Changes to a minibinder for a Nocardia endonuclease domain-containing protein

The starting design was a 73-residue minibinder modelled against an endonuclease domain-containing protein from Nocardia, whose sequence here may cover only one domain. All structures were computed, and so was every judgment of whether a change strengthened, weakened or preserved binding; nothing was measured.

Target sequence: MDEGLPAEIALRSSRHAPEGVRVVRDRIAEDEWCEIDGFRVTTPVRTAYDIARRYPRDVAVPLLDSHCGTTGIRPEQVLDLATAASHSRDRGVSHVHAALSLVDPGSESPQESRTRLLLIDNGFPSPQTQIVVRDGRGNFVARLDMGWSEWQIALEYDGAQHWTDPKQRSRDIDRLAALESLGWIIIRLTAAHLRNPHLILTRLRAAIATRAIR

Starting design: MNEKLKELLERLQEKLKDDPYFSVKLSEDGREIEVYFANGSLLAAASVGPDGIISANNFIYLLRDPEKYRSKQ

Folding the sequences together gives this model.
């Protein structure tokens, strides 16, 4: 489990940002905080704004995917806050639009978010997330992490826990067989692949090439 | 360390003490609380500003419903 993009590296990047500025704000408007369980906390929208402006993109986007998915706020609410005149001088505000443009709450773990960013950074179209696959009669077959329905190509982050549960392994085998019978190419990856993605990117390019040569 | 940050840390530690999916750390400078998934991915970092307002309220939602966050691993 030490092999993923470690939070310690992400935190060091945040703390060593070129501007070297503290992430604590000394002014929060009355409508930007609330009381919950005896704590004064920023609202969900203000929290997302602070994440987007305080952290580098590669740290902010996974946090924002999770935060938006959990709280139900939409990225446009955060952009509305960021464009308010009262925030025009906040540290990091210029980063907010770019970070939020990459948010997709359909990424349901930090590793799914990182995989999605890897694909975007390598010139692939932004993938669809949480793709529901049904058979020819409309029966549910699977929900895929991300991919492109028009190509029937998906990528799935595979946690090590699947390899230790025989029942889950059997269900995974059956699921993959069903997907393949429907024409899907499923590329599975691990934390090691995210750290050194050349193999996955090569596999993906090859898979896409099979769709272009019909 | 800010008394509200200390109170939040203690409540998170108590809520999550037997939960193998999360770990709670205090930053080296004592100014931030960090919560991680078991795989080492950062879930949230919280700090307290001069006005006593906790930034990054994901922590409050984690206190209320850890199960929601557990499914995101």
């Amino acid at each position: 489990m030490d092999e993923g993009l470690p939070a310690e590296i992400a935190l060091r990047s945040s703390r060593h940002a070129p501007e070297g500025v503290r992430v604590v704000r000394d002014r929060i408007a009355e409508d930007e905080w609330c009381e919950i369980d005896g704590f004064r906390v920023t609202t969900p929208v203000r929290t997302a704004y602070d994440i987007a402006r305080r952290y580098p993109r590669d740290v902010a986007v996974p946090l924002l995917d999770s935060h938006c998915g959990t709280t139900g706020i939409r990225p446009e609410q955060v952009l509305d806050l960021a464009t308010a005149a009262s925030h025009s001088r906040d540290r990091g505000v210029s980063h907010v639009h770019a970070a939020l443009s990459l948010v997709d709450p359909g990424s349901e773990s930090p590793q799914e978010s990182r995989t999605r960013l890897l694909l975007i950074d390598n010139g692939f179209p932004s993938p669809q997330t949480q793709i529901v696959v049904r058979d020819g009669r409309g029966n549910f077959v699977a929900r895929l992490d991300m991919g492109w329905s028009e190509w029937q190509i998906a990528l799935e982050y595979d946690g090590a826990q699947h390899w230790t549960d025989p029942k889950q392994r059997s269900r995974d085998i059956d699921r993959l067989a069903a997907l393949e019978s429907l024409g899907w190419i499923i590329i599975r990856l691990t934390a090691a692949h995210l750290r050194n993605p050349h193999l996955i990117l090569t596999r993906l390019r090859a898979a896409i090439a099979t769709r272009a040569i019909r | 360390m800010n008394e509200k940050l200390k109170e939040l840390l203690e409540r998170l530690q108590e809520k999550l003490k037997d939960d193998p999916y999360f770990s709670v750390k205090l930053s080296e400078d004592g100014r931030e609380i960090e919560v991680y998934f078991a795989n080492g991915s950062l879930l949230a970092a919280a700090s307290v500003g001069p006005d006593g307002i906790i930034s990054a309220n994901n922590f409050i939602y984690l206190l209320r419903d850890p199960e929601k966050y557990r499914s995101k691993q």

The binder's fourth strand ran alongside a target strand, with binder I54 forming backbone hydrogen bonds to target R40 and T42. The first helix lay over target F39, and the second over target I36 and V41. Farther out, binder F37 and S41 met target P110, and binder Y69 rested on target T70. Each trial altered the parent sequence, meaning the best design up to that point.

Trial 1 changed R to A at position 64, in the second helix, where the arginine formed a salt bridge with target D37. The change was predicted to be tolerated, and the parent sequence was kept. Alanine made no lasting contact, while binder N58 gained a hydrogen bond to target S66 and binder Y69 left target T70. The salt bridge apparently contributed little, as is common for charge pairs exposed to water.

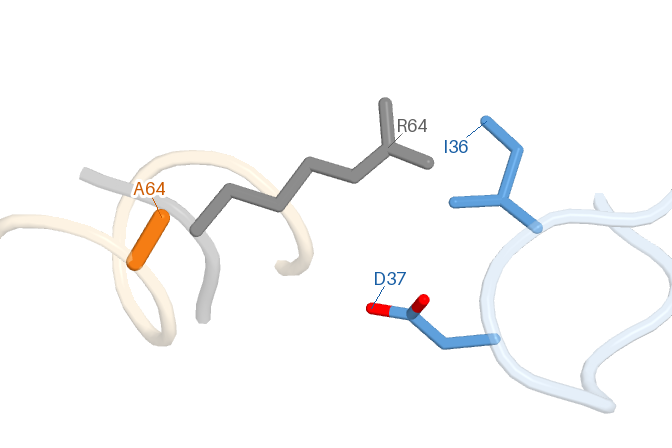
R to A at position 64 near target I36 and D37, with the old side chain gray, the new one orange and target residues blue. Here and below, any dashes link polar atoms that lie close in one sampled model; some don't hold up in repeat predictions, and the text doesn't count them.

Trial 2 combined L to V at position 42, I to E at position 54 and N to Y at position 58. The loop leucine had touched target L63, the isoleucine had covered target F39 while pairing with the target strand, and the asparagine had hydrogen-bonded to target H67. The set was predicted to be severely damaging, and no reliable complex emerged. A charge beside F39 or a bulky ring beside H67 could be responsible, but the effects could not be separated.

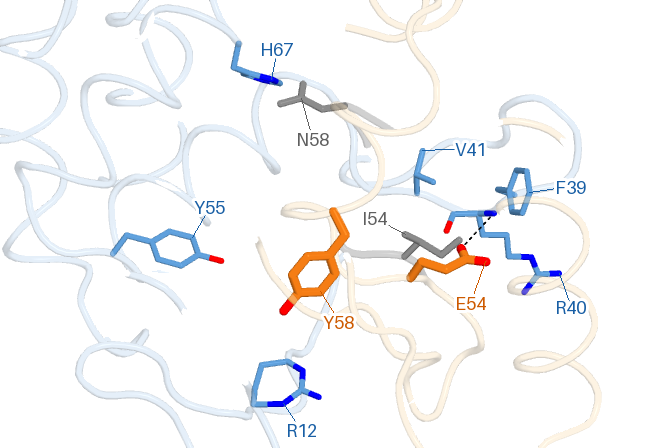
I to E at position 54 and N to Y at position 58, with target F39, R40, V41 and H67.

Trial 3 changed V to A at position 48, I to E at position 53 and I to K at position 54. V48, in the third strand, had no regular target contact; I53 nestled among target I28, W33, R40 and V41, and I54 lay against target F39. The prediction was again severely damaging, with no dependable placement of the binder. Charging both hydrophobic positions of the pairing strand was a plausible cause, though the smaller residue at 48 might also have loosened the fold.

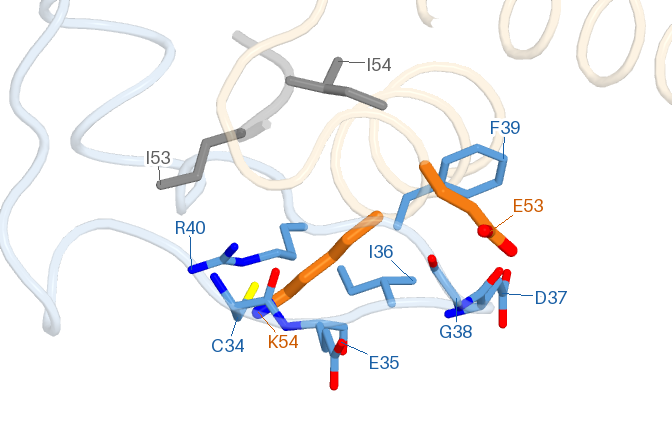
I to E at position 53 and I to K at position 54, laid onto the earlier design's pose near target I36, F39 and R40.

Trial 4 changed L to K at position 43, a third-strand residue that only grazed target L63 and S66. This was predicted to be damaging. Lysine touched the same residues just as lightly, but the binder shifted. Its S41 lost target P110 and Q111 and its S55 lost target D50, despite new contacts that included a salt bridge from binder K72 to target E108. The leucine may have helped seat the binder through hydrophobic packing that lysine could not supply.

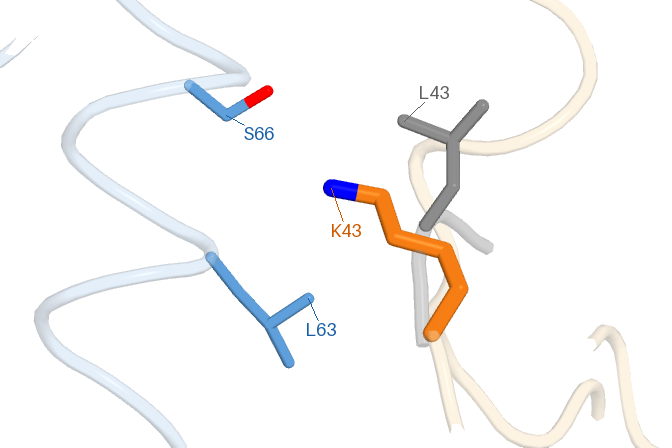
L to K at position 43, beside target L63 and S66.

Trial 5 changed I to M at position 53, within the pocket formed by target I28, W33, R40 and V41. Methionine was predicted to be damaging. It kept the other pocket contacts but lost V41; elsewhere, binder S55 lost its hydrogen bond to target D50 and binder R11 gained a salt bridge with target D37. Hydrophobicity alone seemed insufficient, perhaps because branched isoleucine both suits a strand and fills this space better.

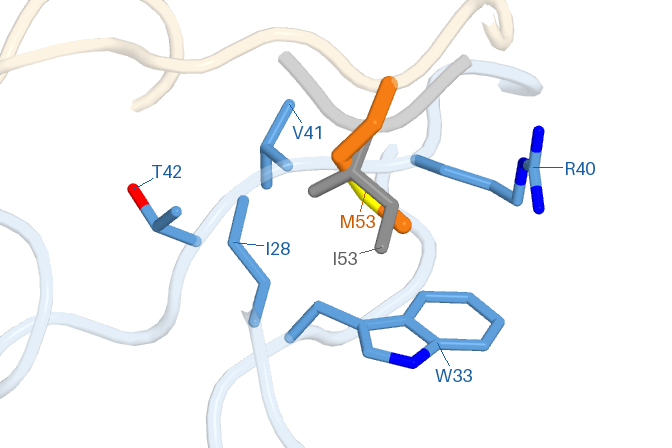
I to M at position 53, among target I28, W33, R40 and V41.

Trial 6 changed I to E at position 53 alone, in the same pocket. The change was predicted to be severely damaging, leaving no credible binding arrangement. Even with target R40 nearby, burying a carboxylate among nonpolar side chains was probably too costly. This change by itself would have been enough to account for trial 3.

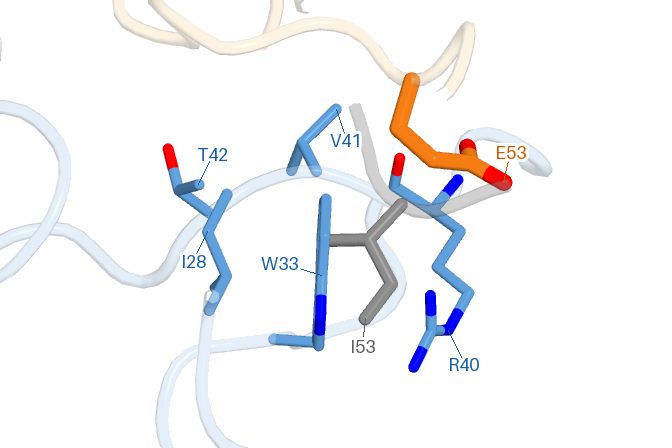
I to E at position 53, with target I28, W33, R40 and V41.

Trial 7 joined I to E at position 53 with A to Y at position 56 and K to L at position 72. Besides the pocket isoleucine, this replaced a loop alanine that brushed target T42 and T47, and a third-helix lysine that skimmed target E108 and S109. Together they were predicted to be severely damaging, and the binder found no convincing position. Since E53 had done as much alone, the result said little about the other changes.

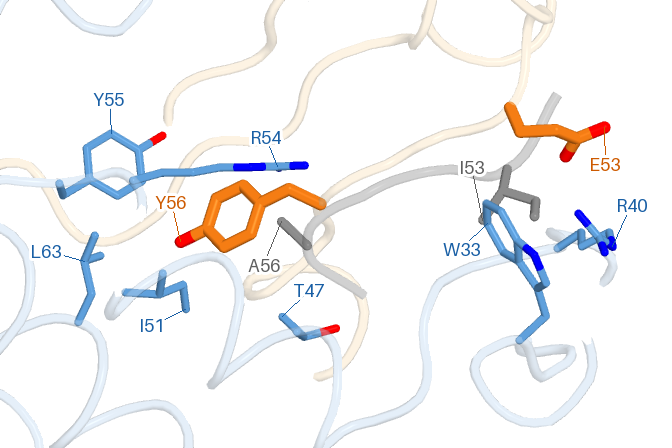
A to Y at position 56 and I to E at position 53, with target W33, R40, T47 and R54.

Trial 8 changed G to Q at position 52, a fourth-strand residue in faint contact with target R40. Glutamine was predicted to be severely damaging, and the complex could not be modelled with confidence. So slight a contact did not explain this. Glycine may have permitted a backbone shape or a close approach that a full side chain prevented.

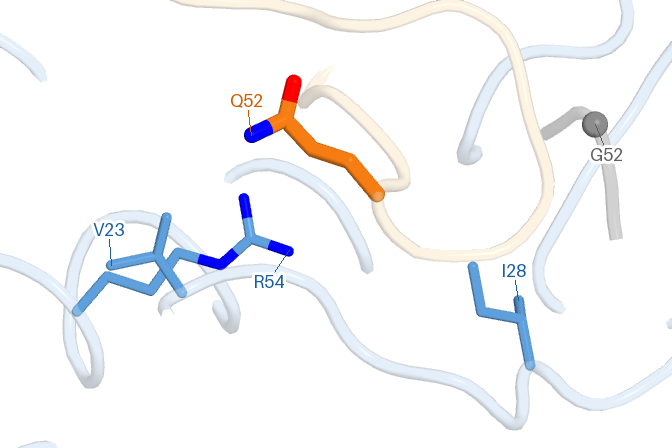
G to Q at position 52, laid onto the earlier design's pose near target V23, I28 and R54.

Trial 9 changed A to S at position 56, R to Q at position 64 and K to L at position 72. The alanine had lightly touched target T42 and T47, the arginine had paired with target D37, and the lysine had just reached target E108 and S109. This combination was predicted to be advantageous and became the parent sequence. S56 remained in light contact, Q64 hydrogen-bonded to D37, and L72 settled against target S66, T70 and E108. Binder K68 also engaged T70, while binder R11 and D51 lost hydrogen bonds to the target. Closer packing of the third helix was a reasonable explanation, but no change could be credited alone.

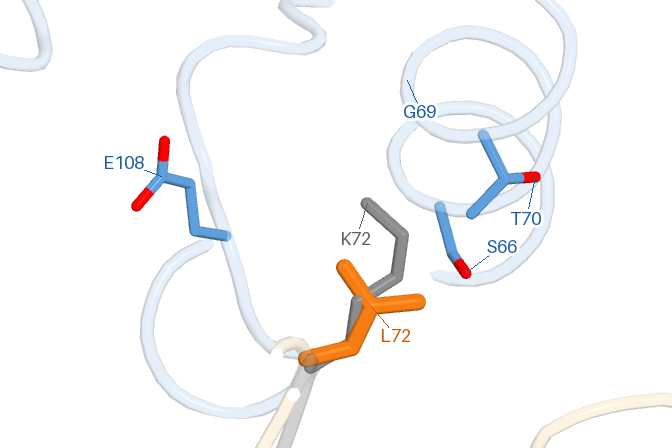
K to L at position 72, with target S66, T70 and E108.

Trial 10 changed N to S at position 58, in the second helix, where the asparagine hydrogen-bonded to target H67. Serine was predicted to be advantageous and was carried forward. It made only glancing contact with H67, but binder K4 now lay on target F39 and the backbone of binder N57 bonded to target T47. A smaller side chain may have let the helix settle more comfortably, outweighing the lost bond.

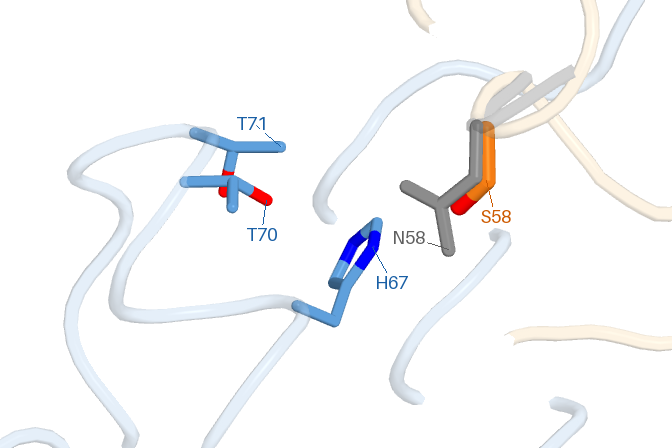
N to S at position 58, near target H67, T70 and T71.

Trial 11 changed N to S at position 57, where the asparagine touched target V41 and P44 and bonded through its backbone to target T47. This was predicted to be advantageous, so it entered the parent sequence. Serine kept the V41 contact and the backbone bond, and added hydrogen bonds to T47 and the backbone of target T42. Binder Y61 took over the contact with P44. The short hydroxyl side chain seemed well matched to polar groups lying so close to the start of the helix.

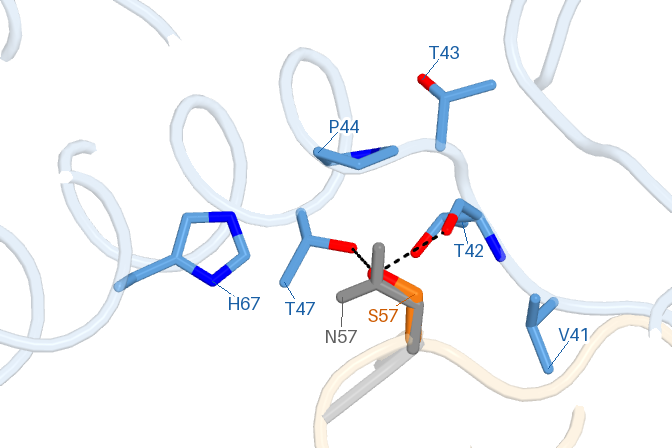
N to S at position 57, with target V41, T42, P44 and T47.

Trial 12 changed D to Y at position 29, a loop position without a persistent target contact. The prediction was that tyrosine was tolerated, and the parent sequence stood. The ring found no stable partner either, suggesting that this position lay outside the working interface.

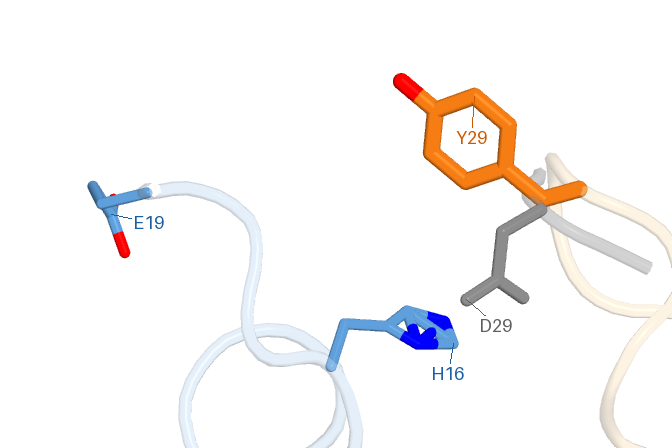
D to Y at position 29, with target H16 and E19.

Trial 13 changed K to A at position 4, L to F at position 8 and S to V at position 55. In the first helix, K4 and L8 had both rested on target F39, with K4 also bonding to the backbone of target G38; the backbone of S55 had bonded to target T42. The group was predicted to be severely damaging. A4 scarcely reached F39, F8 stayed on it, and V55 leaned on target D50 without the T42 bond. The binder shifted, losing the bonds from its S41 to target R114 and from its S57 backbone to target T47. Either a weakened grip around F39 or a nonpolar side chain beside D50 could have contributed.

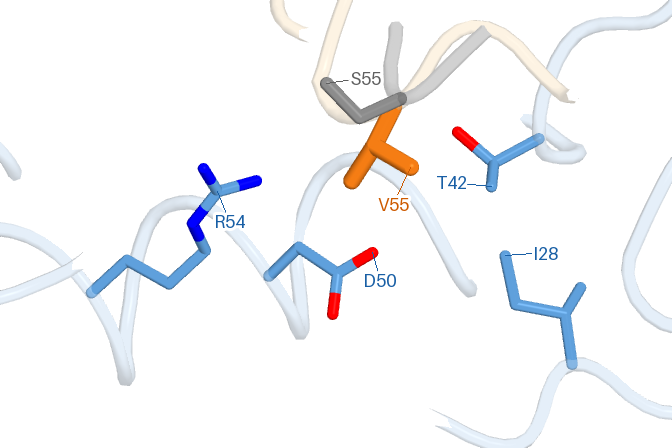
S to V at position 55, with target T42, D50 and R54.

Trial 14 changed L to M at position 72, where leucine lay against target S66, T70 and E108. Methionine was predicted to be tolerated, and leucine was retained. The contacts were the same, so this patch appeared less particular about hydrophobic shape than the pocket around binder position 53.

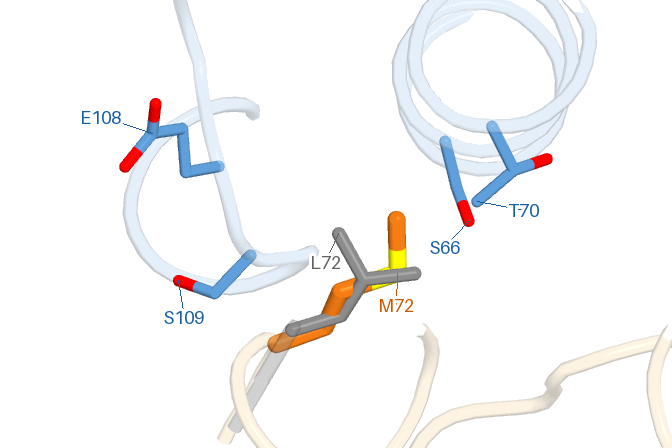
L to M at position 72, against target S66, T70 and E108.

Trial 15 changed Y to M at position 69, a third-helix residue resting on target T70. Severe damage was predicted. Methionine still touched T70, but binder S56 lost its backbone bond to target T42, and binder Y61 moved from target I36 to T70. The local contact did not explain the size of the effect; the aromatic ring may have held the neighbouring binder helices in place.

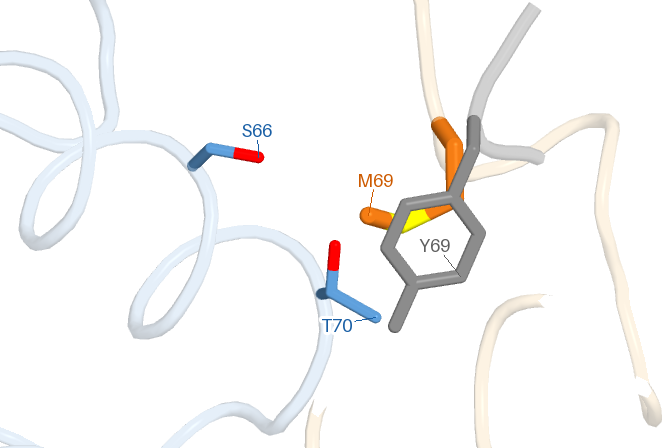
Y to M at position 69, beside target S66 and T70.

Trial 16 changed D to H at position 29, Y to Q at position 36 and G to Q at position 40. None of these, two in loops and Y36 in the second strand, consistently touched the target in the parent sequence. The combination was predicted to be severely damaging. Only Q40 reached the target, grazing Q111 and A191. The binder shifted, its K4 leaving target G38 and F39 and its S56 losing the bond to target T42. Since position 29 had accepted tyrosine, disturbance of the fold at 36 or 40 seemed likelier, though neither was tested alone.

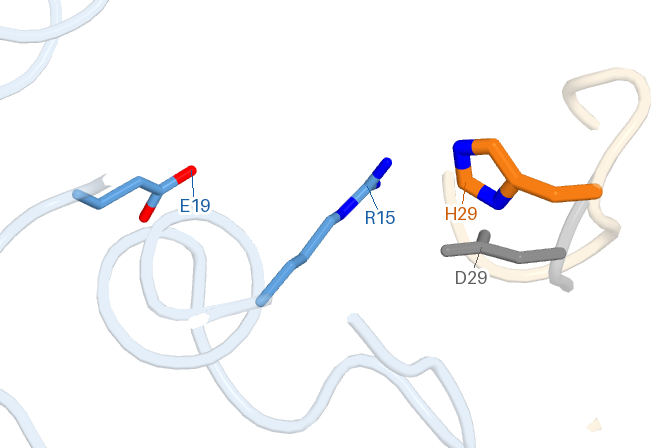
D to H at position 29, with target R15 and E19.

Trial 17 changed S to Y at position 56, whose backbone hydrogen-bonded to target T42. Tyrosine was predicted to be severely damaging. It reached target I51, but the binder was displaced, and its positions 55, 56 and 57 all lost their backbone bonds to target T42 or T47. Alanine and serine had both fitted here, so the ring was probably too large for the loop to lie close.

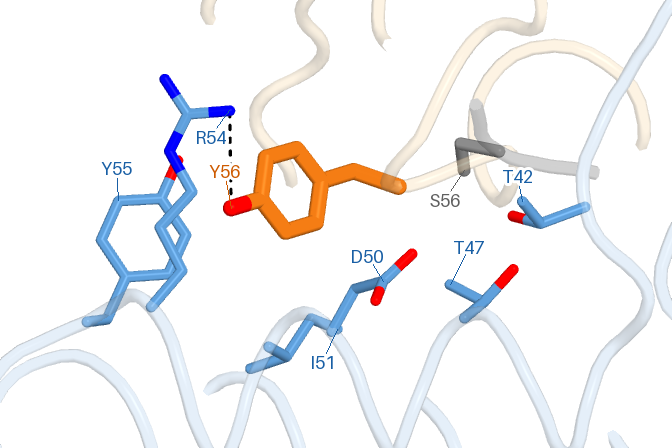
S to Y at position 56, with target T42, T47, I51 and R54.

The best design overall came from trial 11 and carried S56, S57, S58, Q64 and L72. Its predicted binding was far better than that of the starting design, and its interface was modelled with confidence.

Final design: MNEKLKELLERLQEKLKDDPYFSVKLSEDGREIEVYFANGSLLAAASVGPDGIISSSSFIYLLQDPEKYRSLQ

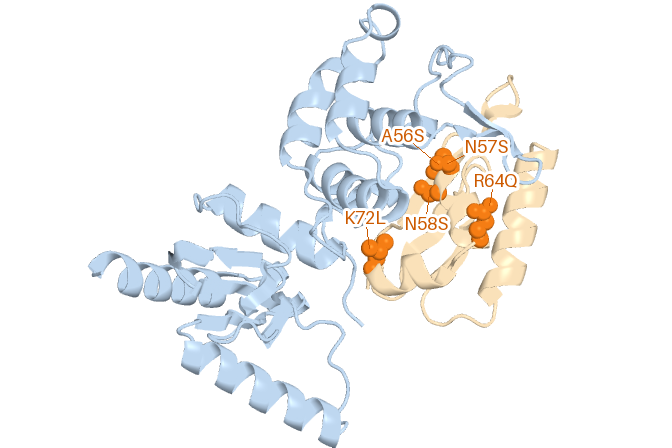
The whole final complex, with the target pale blue, the binder pale orange and side chains that differ from the start shown as orange spheres.

The predictions favored a binder that paired with the target strand at R40 and T42, with isoleucine at binder position 53 filling the pocket of target I28, W33, R40 and V41. Methionine there was damaging and glutamate much more so. Glycine was preferred just before it, at 52. Binder I54, the first helix and I60 covered target F39, although their individual contributions were never isolated.

After the strand, the predictions favored small residues at binder positions 55 to 58, all serines in the best design, lying close to target T42, T47 and H67. Serine outperformed asparagine at 57 and 58, and tyrosine at 56 was one to avoid. Near target T70, the models preferred tyrosine at binder position 69 and accepted leucine or methionine at 72. A salt bridge from binder position 64 to target D37 appeared dispensable. Overall, the predictions argued against charge in the pocket, bulk beside the paired strand, and replacing residues such as binder L43 or G52 merely because they made little contact with the target.